Q: An arginine on the target, a bacterial SUF system NifU family Fe-S cluster assembly protein, sits where the first and fourth helices of an 82-residue minibinder meet its surface.

The target sequence is: MTAGKPAGIPEPQLDDLYQEIIFDHYRSPRNKGPMPDAMVSCQQDNPFCGDEITVELKVADGVVSDLMFDGRGCSISQASASMMTEELQGKPVDEALEFAAHFRGLMQGKDDDGEWDELGDLEALKGVTKFAVRVKCATLAWSTFAEAAGQASHDG

The starting binder is: MSELEEEVFRRVMRKNQDPEYKRRLGEQYEGGLEGLKRLIRPIIEEVLKDHPDVDPDEVMEAVLEQLSYEIIVAKRELEEER

Here is the predicted structure of the unmutated complex.
Amino acid sequence: MTAGKPAGIPEPQLDDLYQEIIFDHYRSPRNKGPMPDAMVSCQQDNPFCGDEITVELKVADGVVSDLMFDGRGCSISQASASMMTEELQGKPVDEALEFAAHFRGLMQGKDDDGEWDELGDLEALKGVTKFAVRVKCATLAWSTFAEAAGQASHDG
Amino acid sequence: MSELEEEVFRRVMRKNQDPEYKRRLGEQYEGGLEGLKRLIRPIIEEVLKDHPDVDPDEVMEAVLEQLSYEIIVAKRELEEER
């Protein structure tokens, strides 16, 4: 038919920049791979989409000093996990947990006016909120992180 | 989404973990809407085989809406390979 997007196929309301950010993180994920000397390793899955995310981390002096993810999943879960590692690495653990809870709240439709603008690459995921079944794809890594970070800080 | 629409979507997403299926998804995007429908239709037929009262075209439309991100990624991957 036309050379562009086929007629009738739904499109998320994304500009080209957001599409590019998601693709970049999916194709070239940050901090993906094993962490042999991890202090904590947690895994969660989303059986709805078949996503499987492992989060491994180290905490030093109350800070998330090393953060990695691995696993398999859809484009949204992989891109979100990649973005998560960039955002949370280097934060104090309590700040990282607060940020993760805040992001999960935004994905679930809590207070979203203007708050997305301050989230950098994560703003590219704003459109996922329109697709309730995809929200879990976007939050899986973050809930896995919260579990892992909670275990790490309990040892204190 | 209805439970049946969610089941179709789940099956498509699990198949899309296979690189060959993902490649075909991207190729069918370039081939237009009917190509995408042909790729997905067998899954819809299997899920709806015991549900003759459910309109398969409505299920197709709902599932395609949820696949927008996968379609965009598959298209971009094909563009980089060429």

What kind of evidence describes this pair?

A: Every structure and outcome here is computed rather than measured. Each round is compared with the parent, the best design so far.

Q: Round 1 makes Y29→V in binder helix 2 and S68→M in helix 4. What happens?

A: A large predicted loss. In the parent, Y29 lies against target K5, P6 and I9, and S68 hydrogen-bonds to the backbone of target P10. The variant cannot be placed reliably, so the cause is unclear.

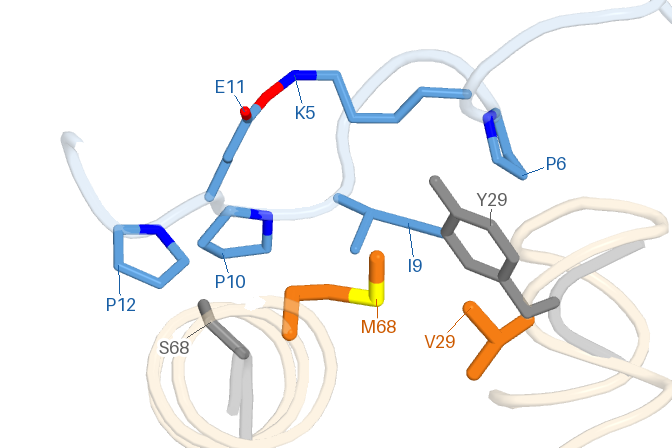
Y29→V and S68→M are overlaid on the parent's pose, with old side chains gray, new ones orange, and target residues including I9 and P10 blue. Dashes in these pictures mark polar contacts in a single prediction; the text goes by what most predictions agree on, which may be fewer bonds.

Q: What about Q66→N and V73→Y, both in helix 4?

A: Predicted binding is stronger, and this becomes the parent. N66 keeps target V133 and R134 but leaves F131. Y73 retains target F23 and S75, trades Y26 for I22, and hydrogen-bonds to the Q19 backbone. Either mutation could be responsible.

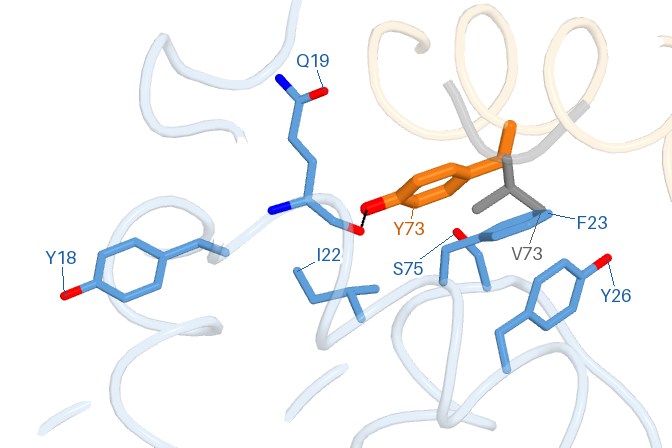
V73→Y is shown beside target Q19, I22, F23 and S75.

Q: And R76→K with E80→D, further along that helix?

A: Predicted affinity is lower, so the parent stays. Both positions keep their salt bridges, to target E20 and R27 respectively, but binder E77 loses its own to R27. Side-chain length and shape may matter as well as charge.

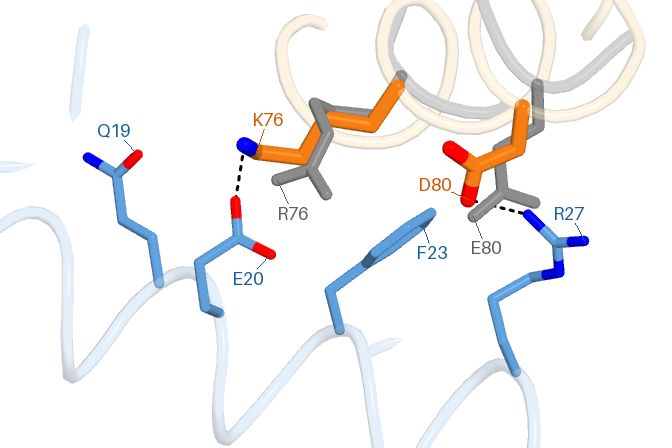
R76→K and E80→D appear with target E20, F23 and R27.

Q: How does Y69→L in helix 4 fare?

A: It is predicted to be tolerated, with no real change, and is not kept. Leucine holds target P12 and I76 and exchanges V128 and F131 for L14 and Q19, which may compensate.

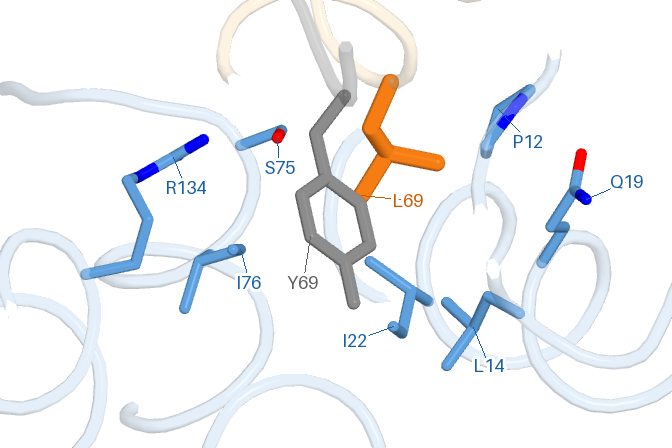
Y69→L is drawn among target P12, L14, Q19 and I76.

Q: Round 5 pairs E6→L in helix 1 with Y73→V. The result?

A: Predicted binding is about the same, and the parent stands. L6 touches target F48 and V133 just as glutamate does. V73 gives up the hydrogen bond to target Q19 but regains Y26.

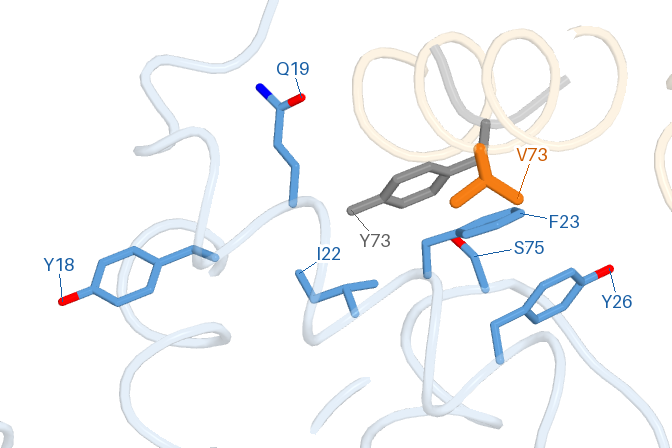
Y73→V is shown near target Q19, F23 and Y26.

Q: What do Y69→V and R76→N do together?

A: They are predicted to be severely damaging, leaving no dependable binding arrangement. The parent's Y69 nestles among target P12, I76, V128 and F131, while its R76 pairs with target E20. Valine has less reach and asparagine no charge, so both plausibly contribute.

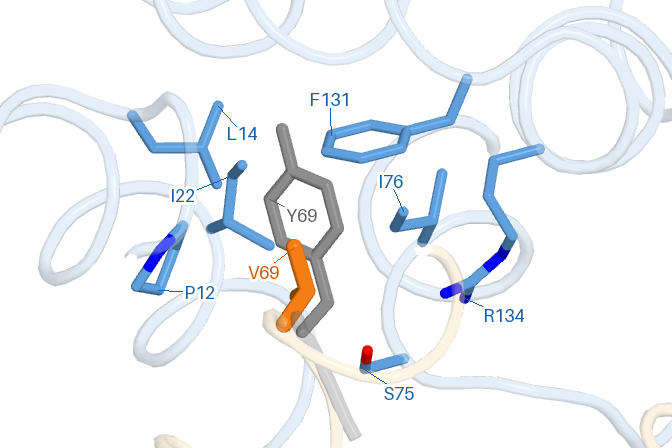
Y69→V appears with target P12, I76 and F131.

Q: And S68→F alone?

A: Predicted affinity is essentially unchanged, so serine stays. The ring keeps target P10 and reaches Q19 instead of E11 and P12. Binder Y69 and I72 also lose target P12, suggesting that packing is merely redistributed.

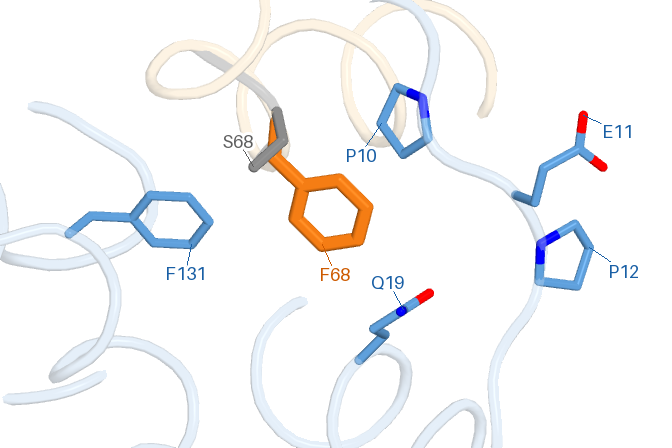
S68→F is drawn beside target P10, P12 and Q19.

Q: Round 8 makes L36→Q in helix 3. What follows?

A: The variant is far less likely to bind, by the model, and its position on the target is uncertain. The parent's leucine rests against target I9, a hydrophobic pairing that a polar amide probably suits poorly. The binder's own fold might also suffer.

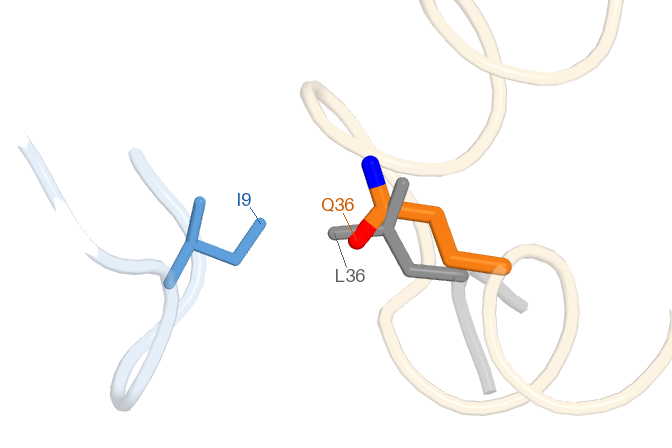
L36→Q is overlaid on the parent's pose beside target I9.

Q: What about Y69→D with Y73→F?

A: The predicted loss is large. D69 leaves target P12, I76, V128 and F131 for Q13 and L14. F73 keeps tyrosine's packing but lacks its hydrogen bond. A charge in the hydrophobic pocket seems the likelier cause, though the pair cannot be separated.

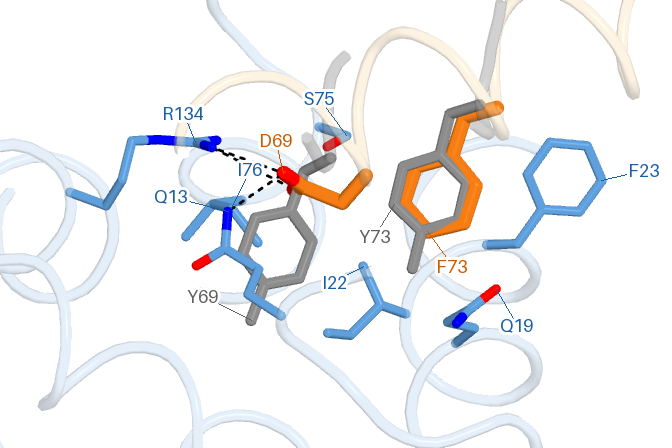
Y69→D and Y73→F appear with target Q13, Q19, F23 and I76.

Q: How does E77→L in helix 4 compare?

A: It is predicted to be advantageous and is carried forward. Leucine gives up a hydrogen bond to target Y26 and a salt bridge to R27, yet still lies against F23 and Y26. Those aromatic rings may prefer a nonpolar neighbour. Binder E70 also gains a hydrogen bond to the backbone of target S75.

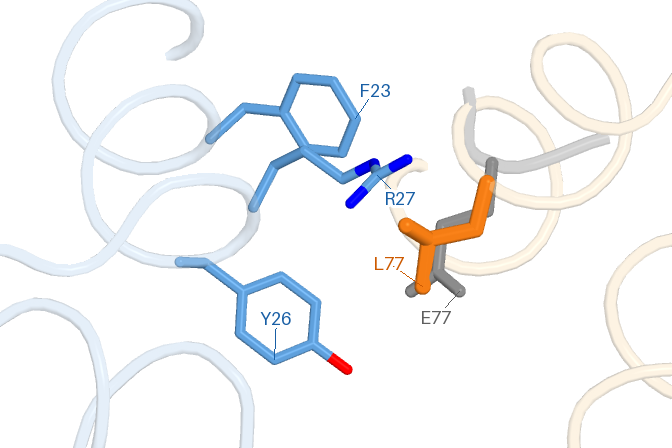
E77→L is shown with target F23, Y26 and R27.

Q: Round 11 combines N66→D and R76→K. What is the outcome?

A: Predicted binding is weaker, and neither is kept. D66 still meets target V133 and R134, and K76 still meets target E20 and F23, so the contacts do not explain the drop.

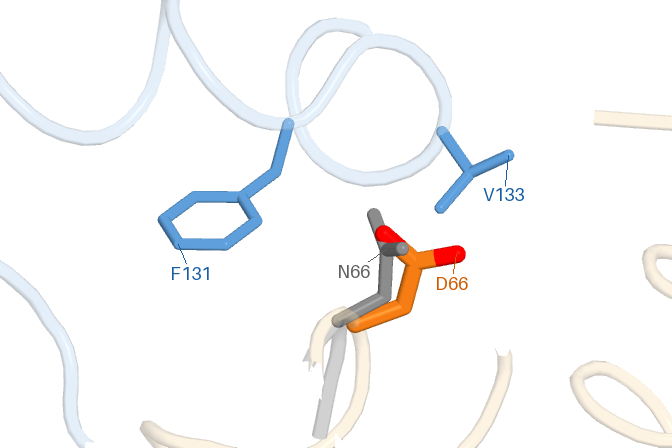
N66→D is drawn near target F131 and V133.

Q: And Y69→M?

A: A predicted loss. Methionine keeps target P12, I22 and I76 and adds L14, but misses V128 and F131. Leucine misses those too and is tolerated in an earlier parent, so methionine's flexibility, or binder N66 losing target V133, may be the difference.

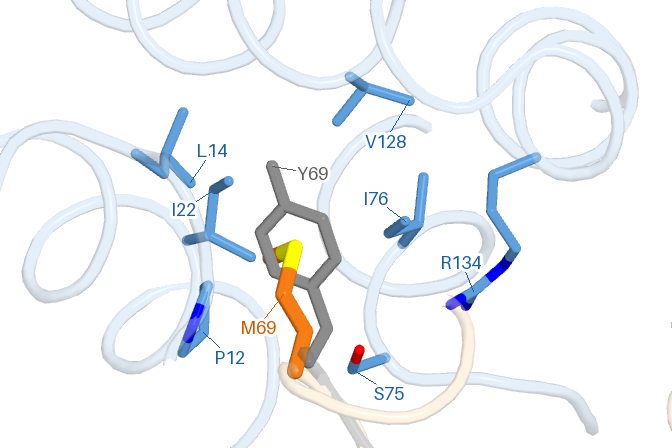
Y69→M appears among target L14, I22, I76 and V128.

Q: What does Y29→A do?

A: Predicted affinity is higher, giving a new parent. Tyrosine leans on target P6 and I9, whereas alanine only grazes I9. No new contact accounts for the gain, but the ring appears dispensable.

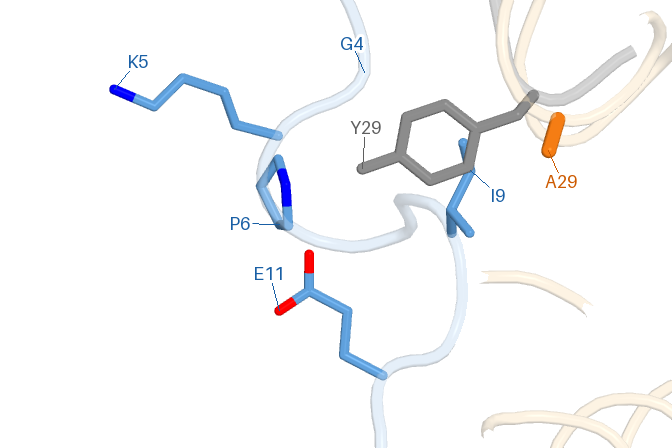
Y29→A is shown beside target P6 and I9.

Q: Round 14 makes A29→Y along with E70→D in helix 4. How does it go?

A: Predicted binding is much weaker. Y29 returns to target I9. D70 keeps the salt bridge to target R134 but loses the hydrogen bonds to S75, probably because it is shorter. Undoing the favorable alanine may account for part of the loss.

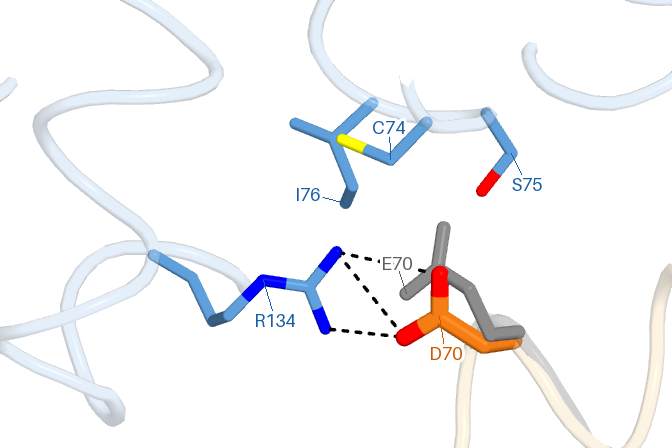
E70→D is drawn with target S75 and R134.

Q: And L67→D with R76→Y, both in helix 4?

A: The pair is predicted to be highly damaging, and no trustworthy complex emerges. The parent's L67 only brushes target R134, so aspartate might instead disturb the binder's own packing. Tyrosine cannot replace R76's salt bridge to target E20.

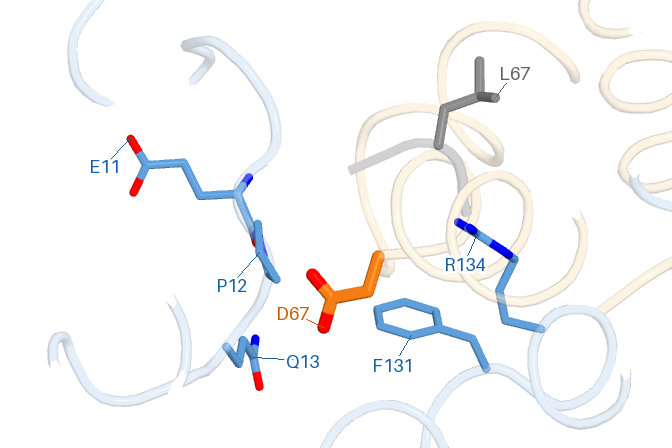
L67→D is overlaid on the parent's pose near target F131 and R134.

Q: What about E6→W, together with L33→Y in helix 3?

A: Predicted affinity is far lower. W6 keeps target F48 and V133, while Y33 has only a glancing contact with target A7, where leucine packs. Binder E70 loses its hydrogen bonds to target S75, so the added bulk may shift the interface.

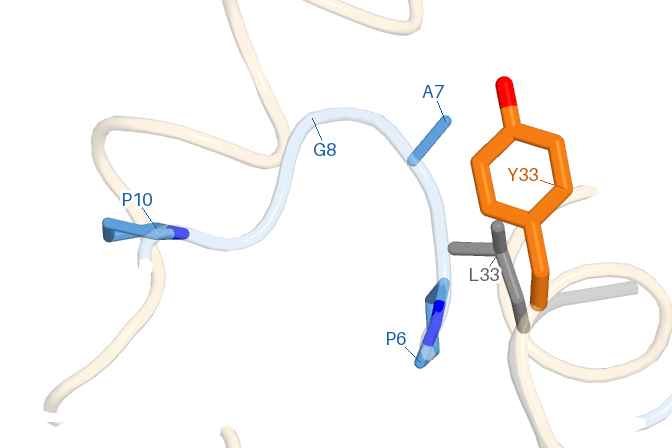
L33→Y appears beside target A7, G8 and P10.

Q: How does Y73→W fare?

A: It brings a large predicted loss. Tryptophan drops target Y26 and the hydrogen bond to Q19. It bonds to target S75 while binder E70 stops doing so, suggesting that the larger ring displaces a valuable interaction.

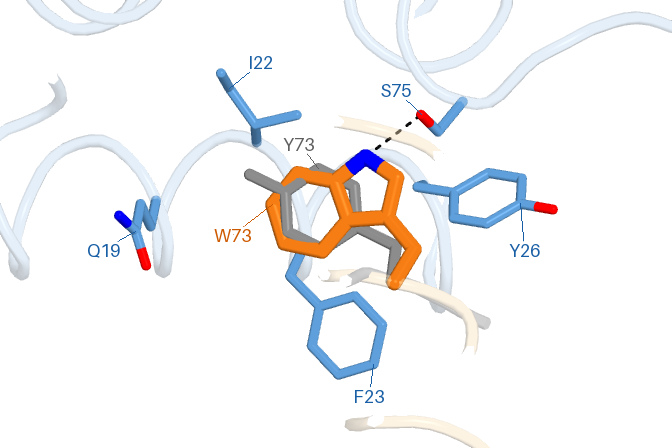
Y73→W is shown among target Q19, F23, Y26 and S75.

Q: Round 18 joins I44→A in helix 3 with Y73→V. What happens?

A: This variant is more likely to bind, by the model, and becomes the parent. V73 keeps target F23, Y26 and S75 but loses Q19 and I22, and position 44 has no lasting target contact before or after. The contacts leave the gain unexplained, and neither mutation can take sole credit.

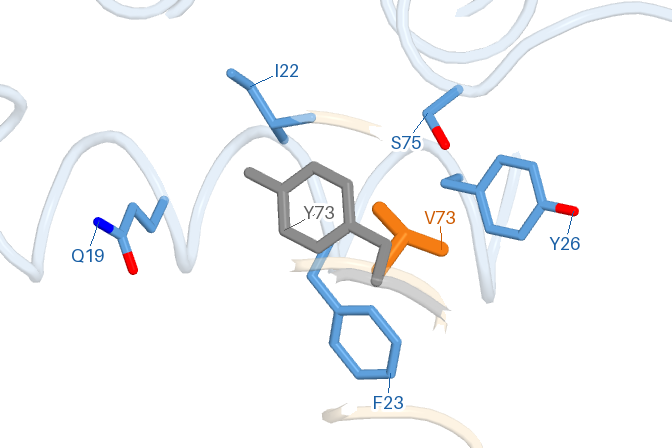
Y73→V is drawn with target F23, Y26 and S75.

Q: Which design is best overall?

A: The one from round 18, a large predicted gain over the start. It carries Y29→A, I44→A, Q66→N and E77→L, with position 73 back at valine.

Its sequence is: MSELEEEVFRRVMRKNQDPEYKRRLGEQAEGGLEGLKRLIRPIAEEVLKDHPDVDPDEVMEAVLENLSYEIIVAKRLLEEER

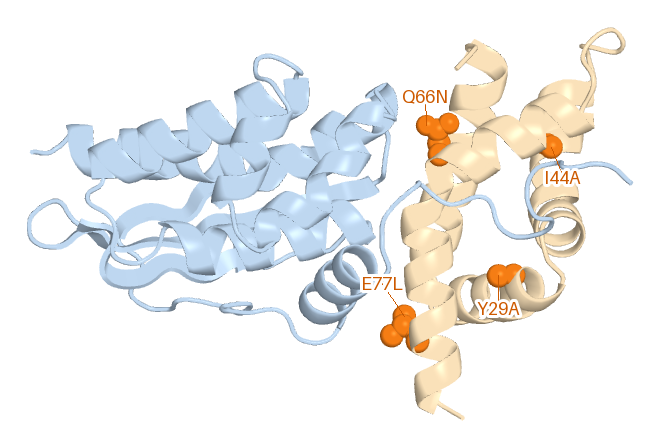
The whole complex shows the target in pale blue and the binder in pale orange, with side chains that differ from the start as orange spheres.

Q: What does this target want from a binder?

A: The predictions favor an interface carried by binder helix 4. Position 69 suits a large hydrophobic side chain, tyrosine or leucine, against target P12 and I76. Position 70 suits glutamate, which reaches both target R134 and S75. Valine or tyrosine at 73 and leucine at 77 cover target F23, with binder R76 and E80 pairing with target E20 and R27. Elsewhere, the model favors leucine at 36 against target I9, and alanine over tyrosine at 29. Binder F9 and M13 cover the target loop around C49, though neither is varied.

The predictions argue against glutamine at 36, methionine at 69 and tryptophan at 73. Less certainly, because the mutations come in pairs, they also disfavor a small or charged residue at 69, a shorter acid at 70, and replacing the arginine at 76.